Biochemist: Two chains to start with, and binder residues are counted straight along the chain, not by an antibody scheme.
Target, a globin from the limpet Patella: MTTICNMGCGSSQNGTTGSETMLTKQDEELIRTSWAEFKNGDVVMDGLHMYYRFFETNPEAKEFFGFAKEGEVNAENNKFRAHVKNVFDIVGGAVDGMDNITEVKEICYDLGVRHKAYGVPSKYFKVVGNSLIYALDRKLHLDSNTKKAWVRLYSIIESEAKRGMAAA
Starting binder, a nanobody: QVQLQESGGGLVQPGGSLRLSCAASGSISKINEMGWYRQAPGKQREPVAISPSSGITNYAEPVKGRFTISRDNAQNKVYLQMNSLKPEDTAVYYCWLLDLGRRRQSWGQGTQVTVSS

Predicted starting complex, target first:
């Protein structure tokens, strides 16, 4: 039995390195501004919708999450709230680290190594990323440029996590 | 900036138990995760057990049901209870933490665990 990662990272590994997926200064500004707005609300309660969406589209994935086996996946589940908090702390760390993305990449690479050891299928990194962006968009109604900026950030994270998973 | 001090390694017979301890000190802003990795001779370092500050602990497949991680967040300590030890558990065990505020991973110096008849 494997417990799923605190933050699902995922990306395409097809001939693209992290160096070719780059954040522009405009991307960084859009991400920082929208992240600040998201944090101004109740991050944990708004963040639960990431996993409501994730399990709606991938109900079989619940077997990889201890909190989903130990109770209902809802706001009253303390372990679910704790997991969401941890995931969004990692997201915040990535946002804070955009100006030195190398450090973020190293953390994401090791996150991938750990998930391989836990037995987690790599396909869930992309689905979790889509669910993260869904939760942000649900709360903030992101414009197209802001959504694309988040997709680029997540693709960097996903690429590094999958690279770590493949190397393990 | 962060110092990790492991203890509790040693020589034990197959089927035996050991308890590893690790204390984190120094300049720590926000510890997100703490845990244990191991490295057997000639192999790459691999994760063993990871405990986030909140949420569910994670175990590598080979140790599930035999090892238990626990954590004292107030003292920044992490423990690994290792039961039903096997020769393949022989390795240097490294304490590890992730400080998200500094975006830095830190490693201890390692403690040897040897499982031998």
Where does the binder sit?

Structural biologist: Mostly on target helices between Ala82 and Tyr118. That surface mixes acids (Asp89, Glu103, Asp110), bases (Lys85, Arg114) and greasy residues (Ile90, Ile107, Val113). Every structure here is modelled, and every effect on binding comes from a prediction model's scoring of the interface, not from measurement. A trial that beats the incumbent replaces it; otherwise its replacements are dropped.

Biochemist: Trial 1 puts glutamine in place of Asn32 and isoleucine in place of Glu33, both in CDR1. Asn32 lightly touches target Asn86 and Asp89, while Glu33 forms a salt bridge with target Arg114. What happens?

Structural biologist: The pair is predicted to be strongly deleterious, so the incumbent stays. Neither new side chain settles into a reliable position. A likely factor is that isoleucine, being uncharged, cannot pair with Arg114.

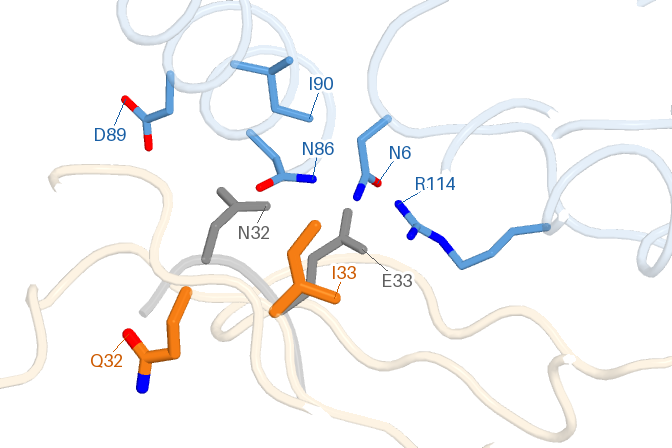
Isoleucine in place of Glu33 and glutamine in place of Asn32, laid onto the earlier design's pose near target Asn86, Asp89 and Arg114; old side chains are gray, new ones orange and target residues blue. These views use one predicted model apiece and draw its polar contacts as dashes; the text goes by what most predictions agree on, which may be fewer bonds.

Biochemist: Trial 2 has arginine in place of Asn32 and asparagine in place of Arg103. Arg103, in CDR3, packs against target Gly97, Glu103 and Ile107 and makes a salt bridge with that Glu103. Does the swap pay?

Structural biologist: Predicted affinity falls sharply, and the incumbent remains. Asn103 keeps only Ile107, Arg32 finds no lasting partner, and binder Tyr37 gains packing on target Asp110. Losing the charge pair with Glu103 probably contributes.

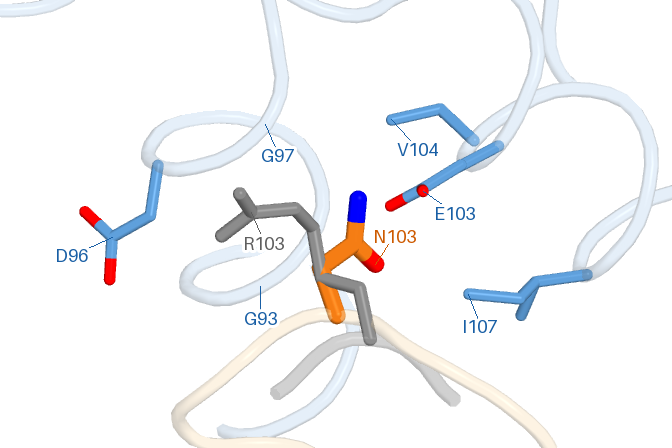
Asparagine in place of Arg103, near target Gly97, Glu103 and Ile107.

Biochemist: Trial 3 stays in CDR3, with tyrosine in place of Leu98 and leucine in place of Arg103. Leu98 packs on target Ile107, next to the arginine contacts just described. How does it fare?

Structural biologist: It is inferior by the score, though less dramatically than the previous pairs, and is not kept. Tyr98 still packs on Ile107, and Leu103 packs on Gly93 and Ile107. Leucine offers grease but no charge for target Glu103, which may be the cost.

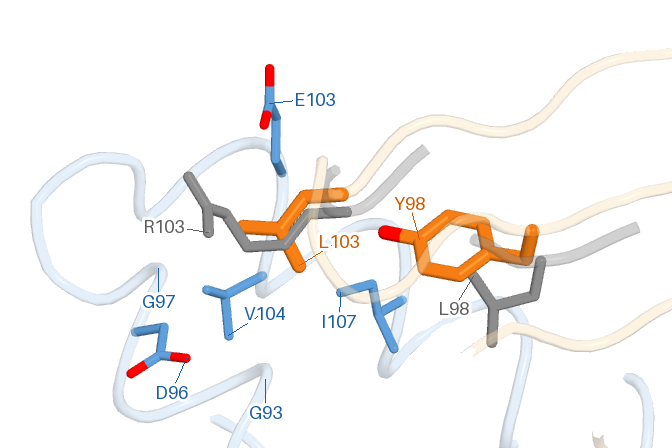
Leucine in place of Arg103 and tyrosine in place of Leu98, near target Gly93, Glu103 and Ile107.

Biochemist: Trial 4 brings glycine in place of Asn58, a CDR2 residue packed on target Tyr118, and arginine in place of Leu100, a CDR3 residue packed on target Asp89 and Ile90. Is an arginine beside Asp89 useful?

Structural biologist: Predicted binding is much weaker, so both are dropped. The model gives no dependable placement for either residue. Arginine could in principle pair with Asp89, but it is a poor match for greasy Ile90, and glycine has no side chain to offer Tyr118.

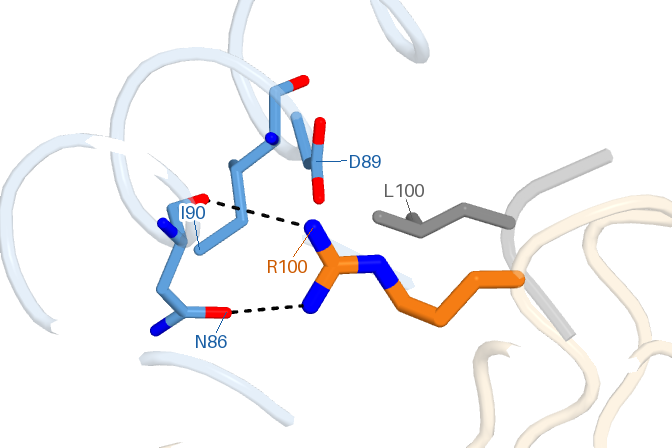
Arginine in place of Leu100, near target Asn86, Asp89 and Ile90.

Biochemist: Trial 5 uses aspartate in place of Glu33 and proline in place of Asn58. The first residue holds target Arg114, the second packs on Tyr118. Does keeping the acid at 33 suffice?

Structural biologist: Not in this pair: it is predicted to be very harmful, and the incumbent stands. Neither position is modelled with confidence. Aspartate keeps the charge but is shorter, so it may not reach Arg114 as well; proline's rigidity could equally be to blame.

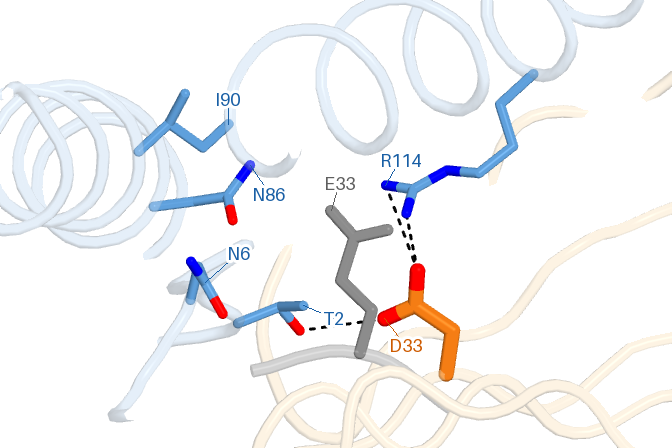
Aspartate in place of Glu33, near target Asn86, Ile90 and Arg114.

Biochemist: Trial 6 tests serine in place of Asn58 and alanine in place of Arg103. Tyr118 is the target contact of the one; Gly97, Glu103 and Ile107 are those of the other.

Structural biologist: By the score this is far inferior, and nothing carries forward. No trustworthy contacts emerge at either site. Alanine lacks both the charge and the length of arginine, a plausible part of the loss.

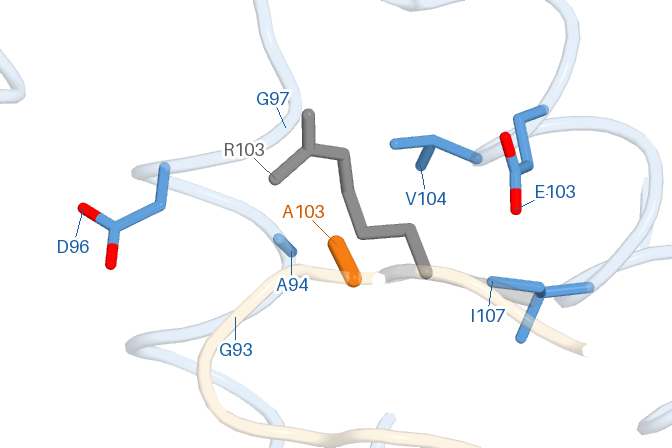
Alanine in place of Arg103, near target Gly97, Glu103 and Ile107.

Biochemist: Trial 7 places histidine in place of Lys30 and aspartate in place of Asn58. Lys30, in CDR1, makes a salt bridge with target Asp89 but also lies near the like-charged Lys85. Asn58 again packs on Tyr118.

Structural biologist: The combination is predicted to be severely deleterious, leaving the incumbent in place. Both new residues lack a reliable position. Histidine is mostly uncharged at neutral pH, so a weaker pairing with Asp89 is one possible reason.

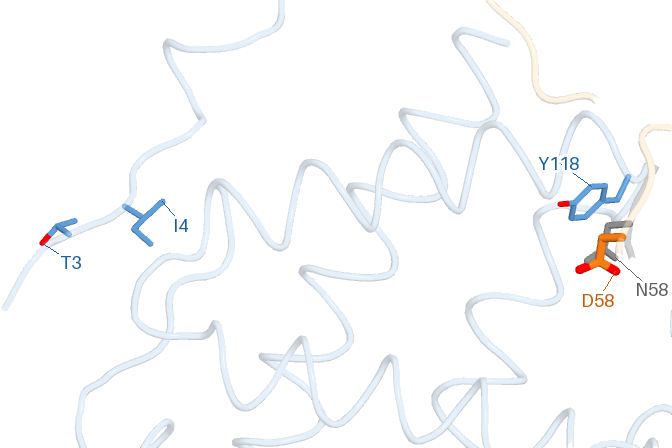
Aspartate in place of Asn58, near target Tyr118.

Biochemist: Trial 8 sets leucine in place of Asn32 and tyrosine in place of Trp96. Asn32 only grazes target Asn86 and Asp89; Trp96, in CDR3, packs on target Arg114. What does the model say?

Structural biologist: Predicted affinity drops a great deal, and the pair is set aside. Yet contacts appear: Leu32 packs on Ile90, Arg103 pairs with target Asp99, Tyr37 packs on Asp110 and Gln105 on Ile107. Tyr96 makes only slight contact with Asp110 and Arg114. These contacts do not explain so large a loss.

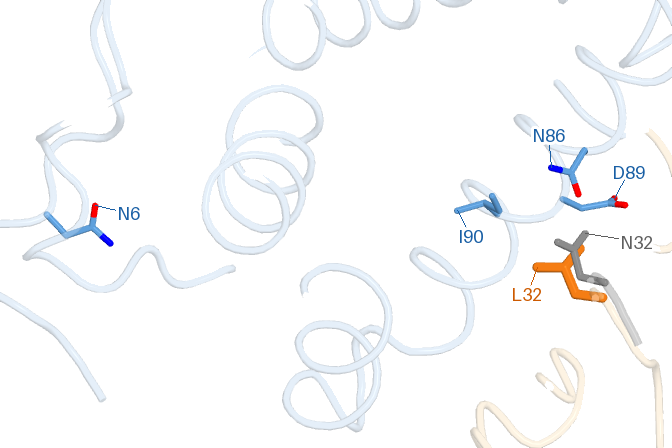
Leucine in place of Asn32, near target Asn86, Asp89 and Ile90.

Biochemist: Trial 9 introduces lysine in place of Ser54 and phenylalanine in place of Leu100. Ser54, in CDR2, packs on target Ala82, and Leu100 on Asp89 and Ile90.

Structural biologist: It is predicted to be highly detrimental, so the incumbent survives. Neither side chain is placed convincingly. Lysine may be repelled by nearby target Lys85, and phenylalanine is bulkier than leucine; the trial cannot separate the two.

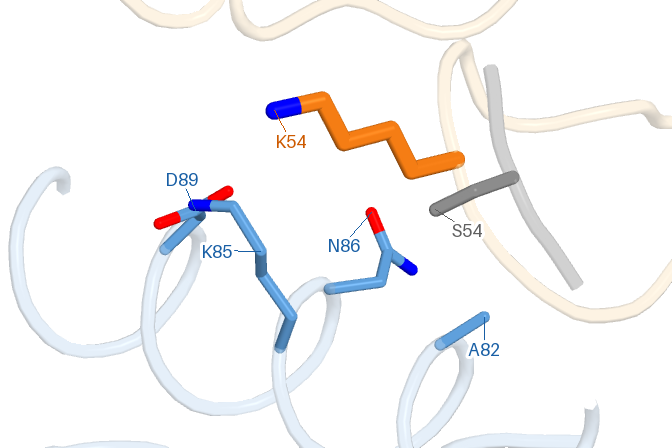
Lysine in place of Ser54, near target Ala82, Lys85 and Asp89.

Biochemist: Trial 10 pairs tyrosine in place of Glu33 with valine in place of Leu100. The old residues are the partner of target Arg114 and the one lying on Asp89 and Ile90.

Structural biologist: Predicted binding is far weaker, and both replacements go. The model commits to no position for either. Tyrosine brings no negative charge to Arg114, and valine is smaller than leucine, so either could hurt.

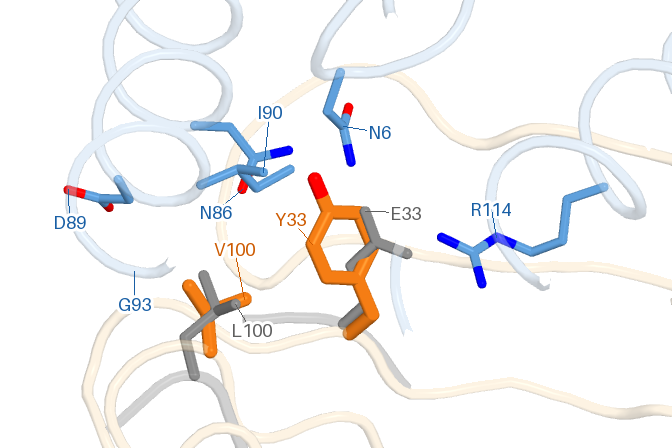
Tyrosine in place of Glu33 and valine in place of Leu100, laid onto the earlier design's pose near target Asp89, Ile90 and Arg114.

Biochemist: Trial 11 has glutamine in place of Pro52 and serine in place of Arg103. Pro52, in CDR2, makes marginal contact with target Asn86; Arg103 has its salt bridge and packing.

Structural biologist: The result is inferior by the score, a clear but not extreme drop, and the incumbent holds. Gln52 hydrogen-bonds to Asn86 and packs on it, and Ile56 gains Ala82, but the whole pose shifts and Ser103 makes only faint contacts. Serine's missing charge may outweigh the gains.

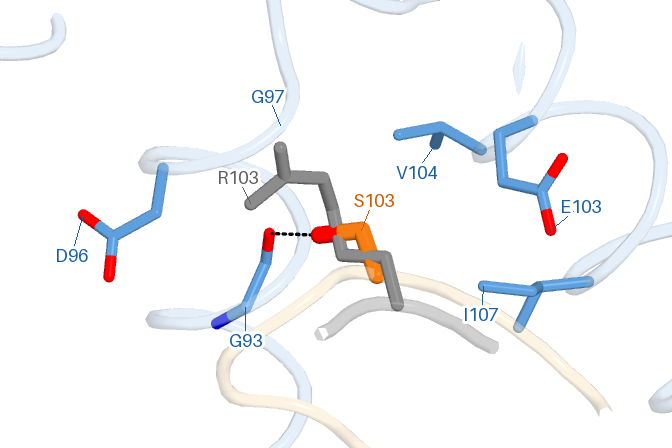
Serine in place of Arg103, near target Gly97, Glu103 and Ile107.

Biochemist: Trial 12 tries aspartate in place of Asn32 and alanine in place of Pro52. Both old residues have only light contacts, with target Asn86 and, for Asn32, Asp89.

Structural biologist: Together they are predicted to be neutral, so they are not adopted. Asp32 lies near like-charged Asp89, Ala52 still just meets Asn86, and Ile56 gains packing on Ala82. Perhaps the mild repulsion and the extra packing cancel out.

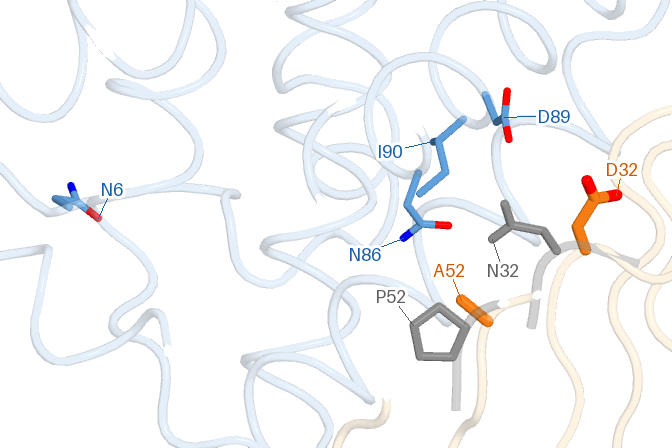
Aspartate in place of Asn32 and alanine in place of Pro52, near target Asn86 and Asp89.

Biochemist: Trial 13 puts tryptophan in place of Ile56 and lysine in place of Arg103. Ile56, in CDR2, packs on target Gly66 and Lys79. Lysine keeps the positive charge for target Glu103; is that enough?

Structural biologist: Not here: the pair is predicted to be extremely harmful, and the incumbent stays. Neither residue gets a credible placement. Charge alone does not rescue this pair, but tryptophan's bulk may be as much at fault as lysine.

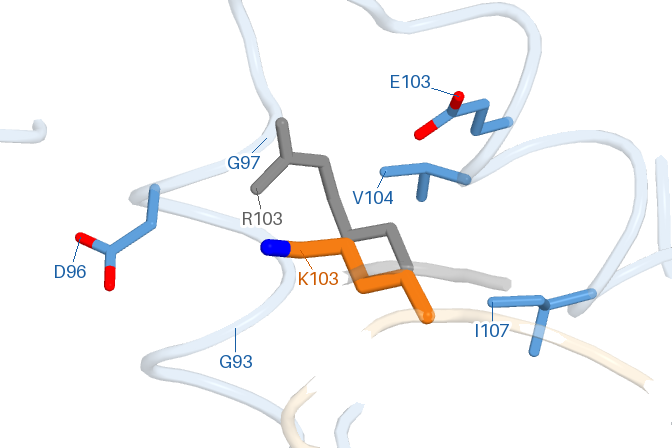
Lysine in place of Arg103, near target Gly97, Glu103 and Ile107.

Biochemist: Trial 14 combines phenylalanine in place of Tyr59 with threonine in place of Leu100. Tyr59, in CDR2, brushes target Ala117 and Tyr118; Leu100 covers Asp89 and Ile90.

Structural biologist: Predicted affinity falls heavily, so neither is retained. Both positions are left uncertain in the model. Threonine is smaller and more polar than leucine, which probably suits Ile90 less well.

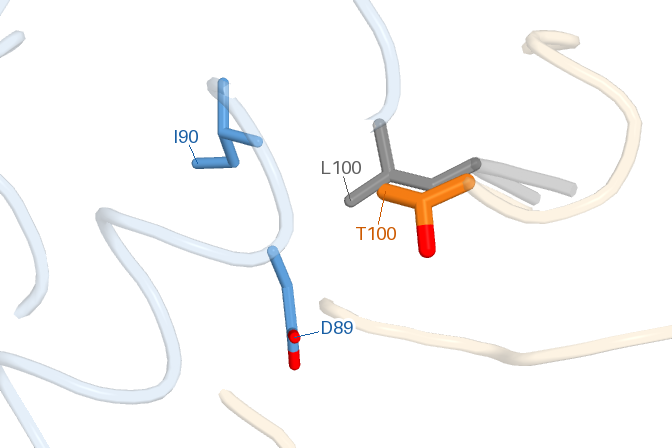
Threonine in place of Leu100, near target Asp89 and Ile90.

Biochemist: Trial 15 has serine in place of Pro52 and tyrosine in place of Trp96. Pro52 has its slight contact with target Asn86, and Trp96 packs on Arg114.

Structural biologist: This pair is predicted to be beneficial and becomes the incumbent. Tyr96 hydrogen-bonds to Asp110, Ser52 touches Asn86 as lightly as proline did, and Ile56 now packs on Ala82. Tyrosine's hydroxyl, a polar group near an acid, may help, though serine's share is not isolated.

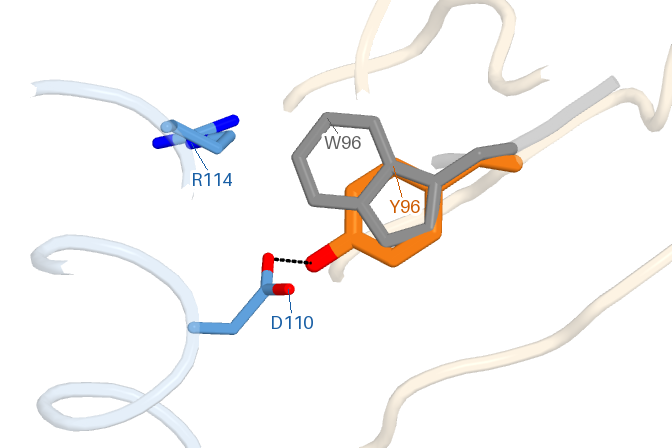
Tyrosine in place of Trp96, near target Asp110 and Arg114.

Biochemist: Trial 16 builds on that, with alanine in place of Asn58 and phenylalanine in place of Arg103. Asn58 packs on Tyr118; Arg103 packs on Gly97 and Ile107 and keeps its salt bridge with target Glu103.

Structural biologist: It is far inferior by the score, and the incumbent is unchanged. Ala58 still packs on Tyr118, and Phe103 packs on Gly93, Ala94, Val104 and Ile107. But the pose shifts, and Glu61 loses its backbone hydrogen bond with Ala117. Phenylalanine gains grease yet cannot pair with Glu103, a likely penalty.

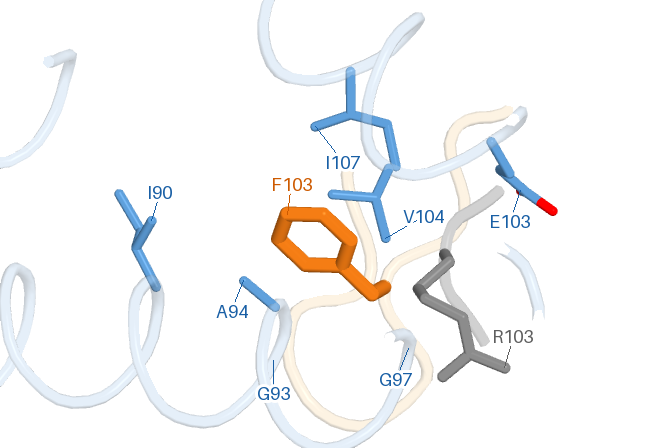
Phenylalanine in place of Arg103, near target Gly93, Glu103, Val104 and Ile107.

Biochemist: Trial 17 sets threonine in place of Ile56 and phenylalanine in place of Tyr59. In the incumbent, Ile56 packs on target Ala82 and His83, and Tyr59 brushes Ala117 and Tyr118.

Structural biologist: The pair is predicted to be helpful, and both are carried forward. Each new residue keeps its predecessor's contacts. Elsewhere, Ser52 packs on Asn86, Ser54's side chain hydrogen-bonds to the backbone of Ala82, and Leu100 packs on Asp89, while Tyr96 loses its bond to Asp110. Threonine's smaller size may let the neighbouring serines sit closer.

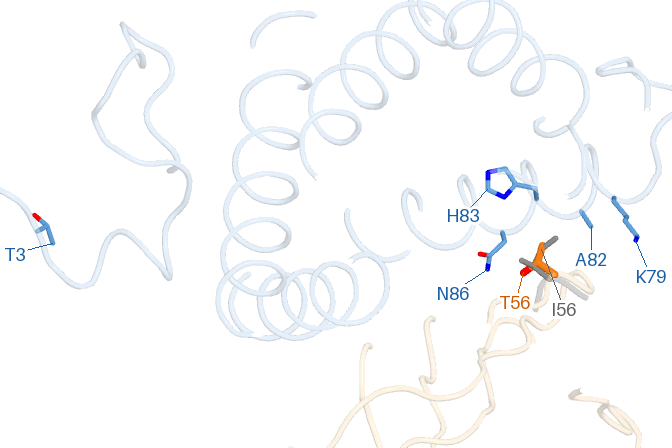
Threonine in place of Ile56, near target Ala82, His83 and Asn86.

Biochemist: So which design ends up on top?

Structural biologist: The one from trial 17, with Ser52, Thr56, Phe59 and Tyr96. It is predicted to be far superior to the starting binder, with a confidently modelled interface.
Final binder: QVQLQESGGGLVQPGGSLRLSCAASGSISKINEMGWYRQAPGKQREPVAISSSSGTTNFAEPVKGRFTISRDNAQNKVYLQMNSLKPEDTAVYYCYLLDLGRRRQSWGQGTQVTVSS

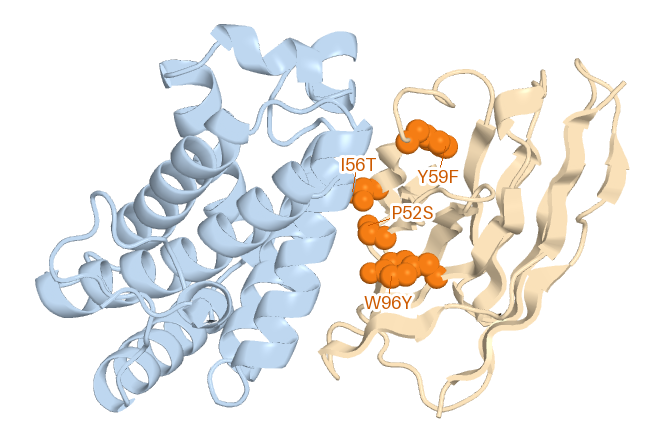
The whole final complex, with the target pale blue, the binder pale orange and the side chains that differ from the start shown as orange spheres.

Biochemist: What does this target want from a binder?

Structural biologist: Every trial changes two residues, so these are leanings, not proofs. The predictions favor arginine at 103, against target Glu103, Gly97 and Ile107: six substitutes, lysine included, all sit in losing pairs. They favor leucine at 100, over Asp89 and Ile90; arginine, phenylalanine, valine and threonine all coincide with large losses, so neither charge nor just any greasy residue will do. At 33 they favor glutamate facing Arg114, not aspartate or an uncharged residue. Asn58 is also best kept beside Tyr118, though the reason is unclear, since alanine keeps that contact and its pair still fails.

Biochemist: And where is there room to change?

Structural biologist: In CDR2, small polar residues suit the surface near Ala82 and Asn86: serine at 52 and 54, threonine at 56. Lysine at 54 and tryptophan at 56 each appear once, in failing pairs, so they are best avoided. Phenylalanine at 59 and tyrosine at 96 are accepted in the final design, though each also appears in a losing pair. Lys30 near Asp89 and Leu98 on Ile107 are sensible to keep, on the evidence of one trial each. Tyr37, Pro47 and Glu61 contact the target too, but remain untested.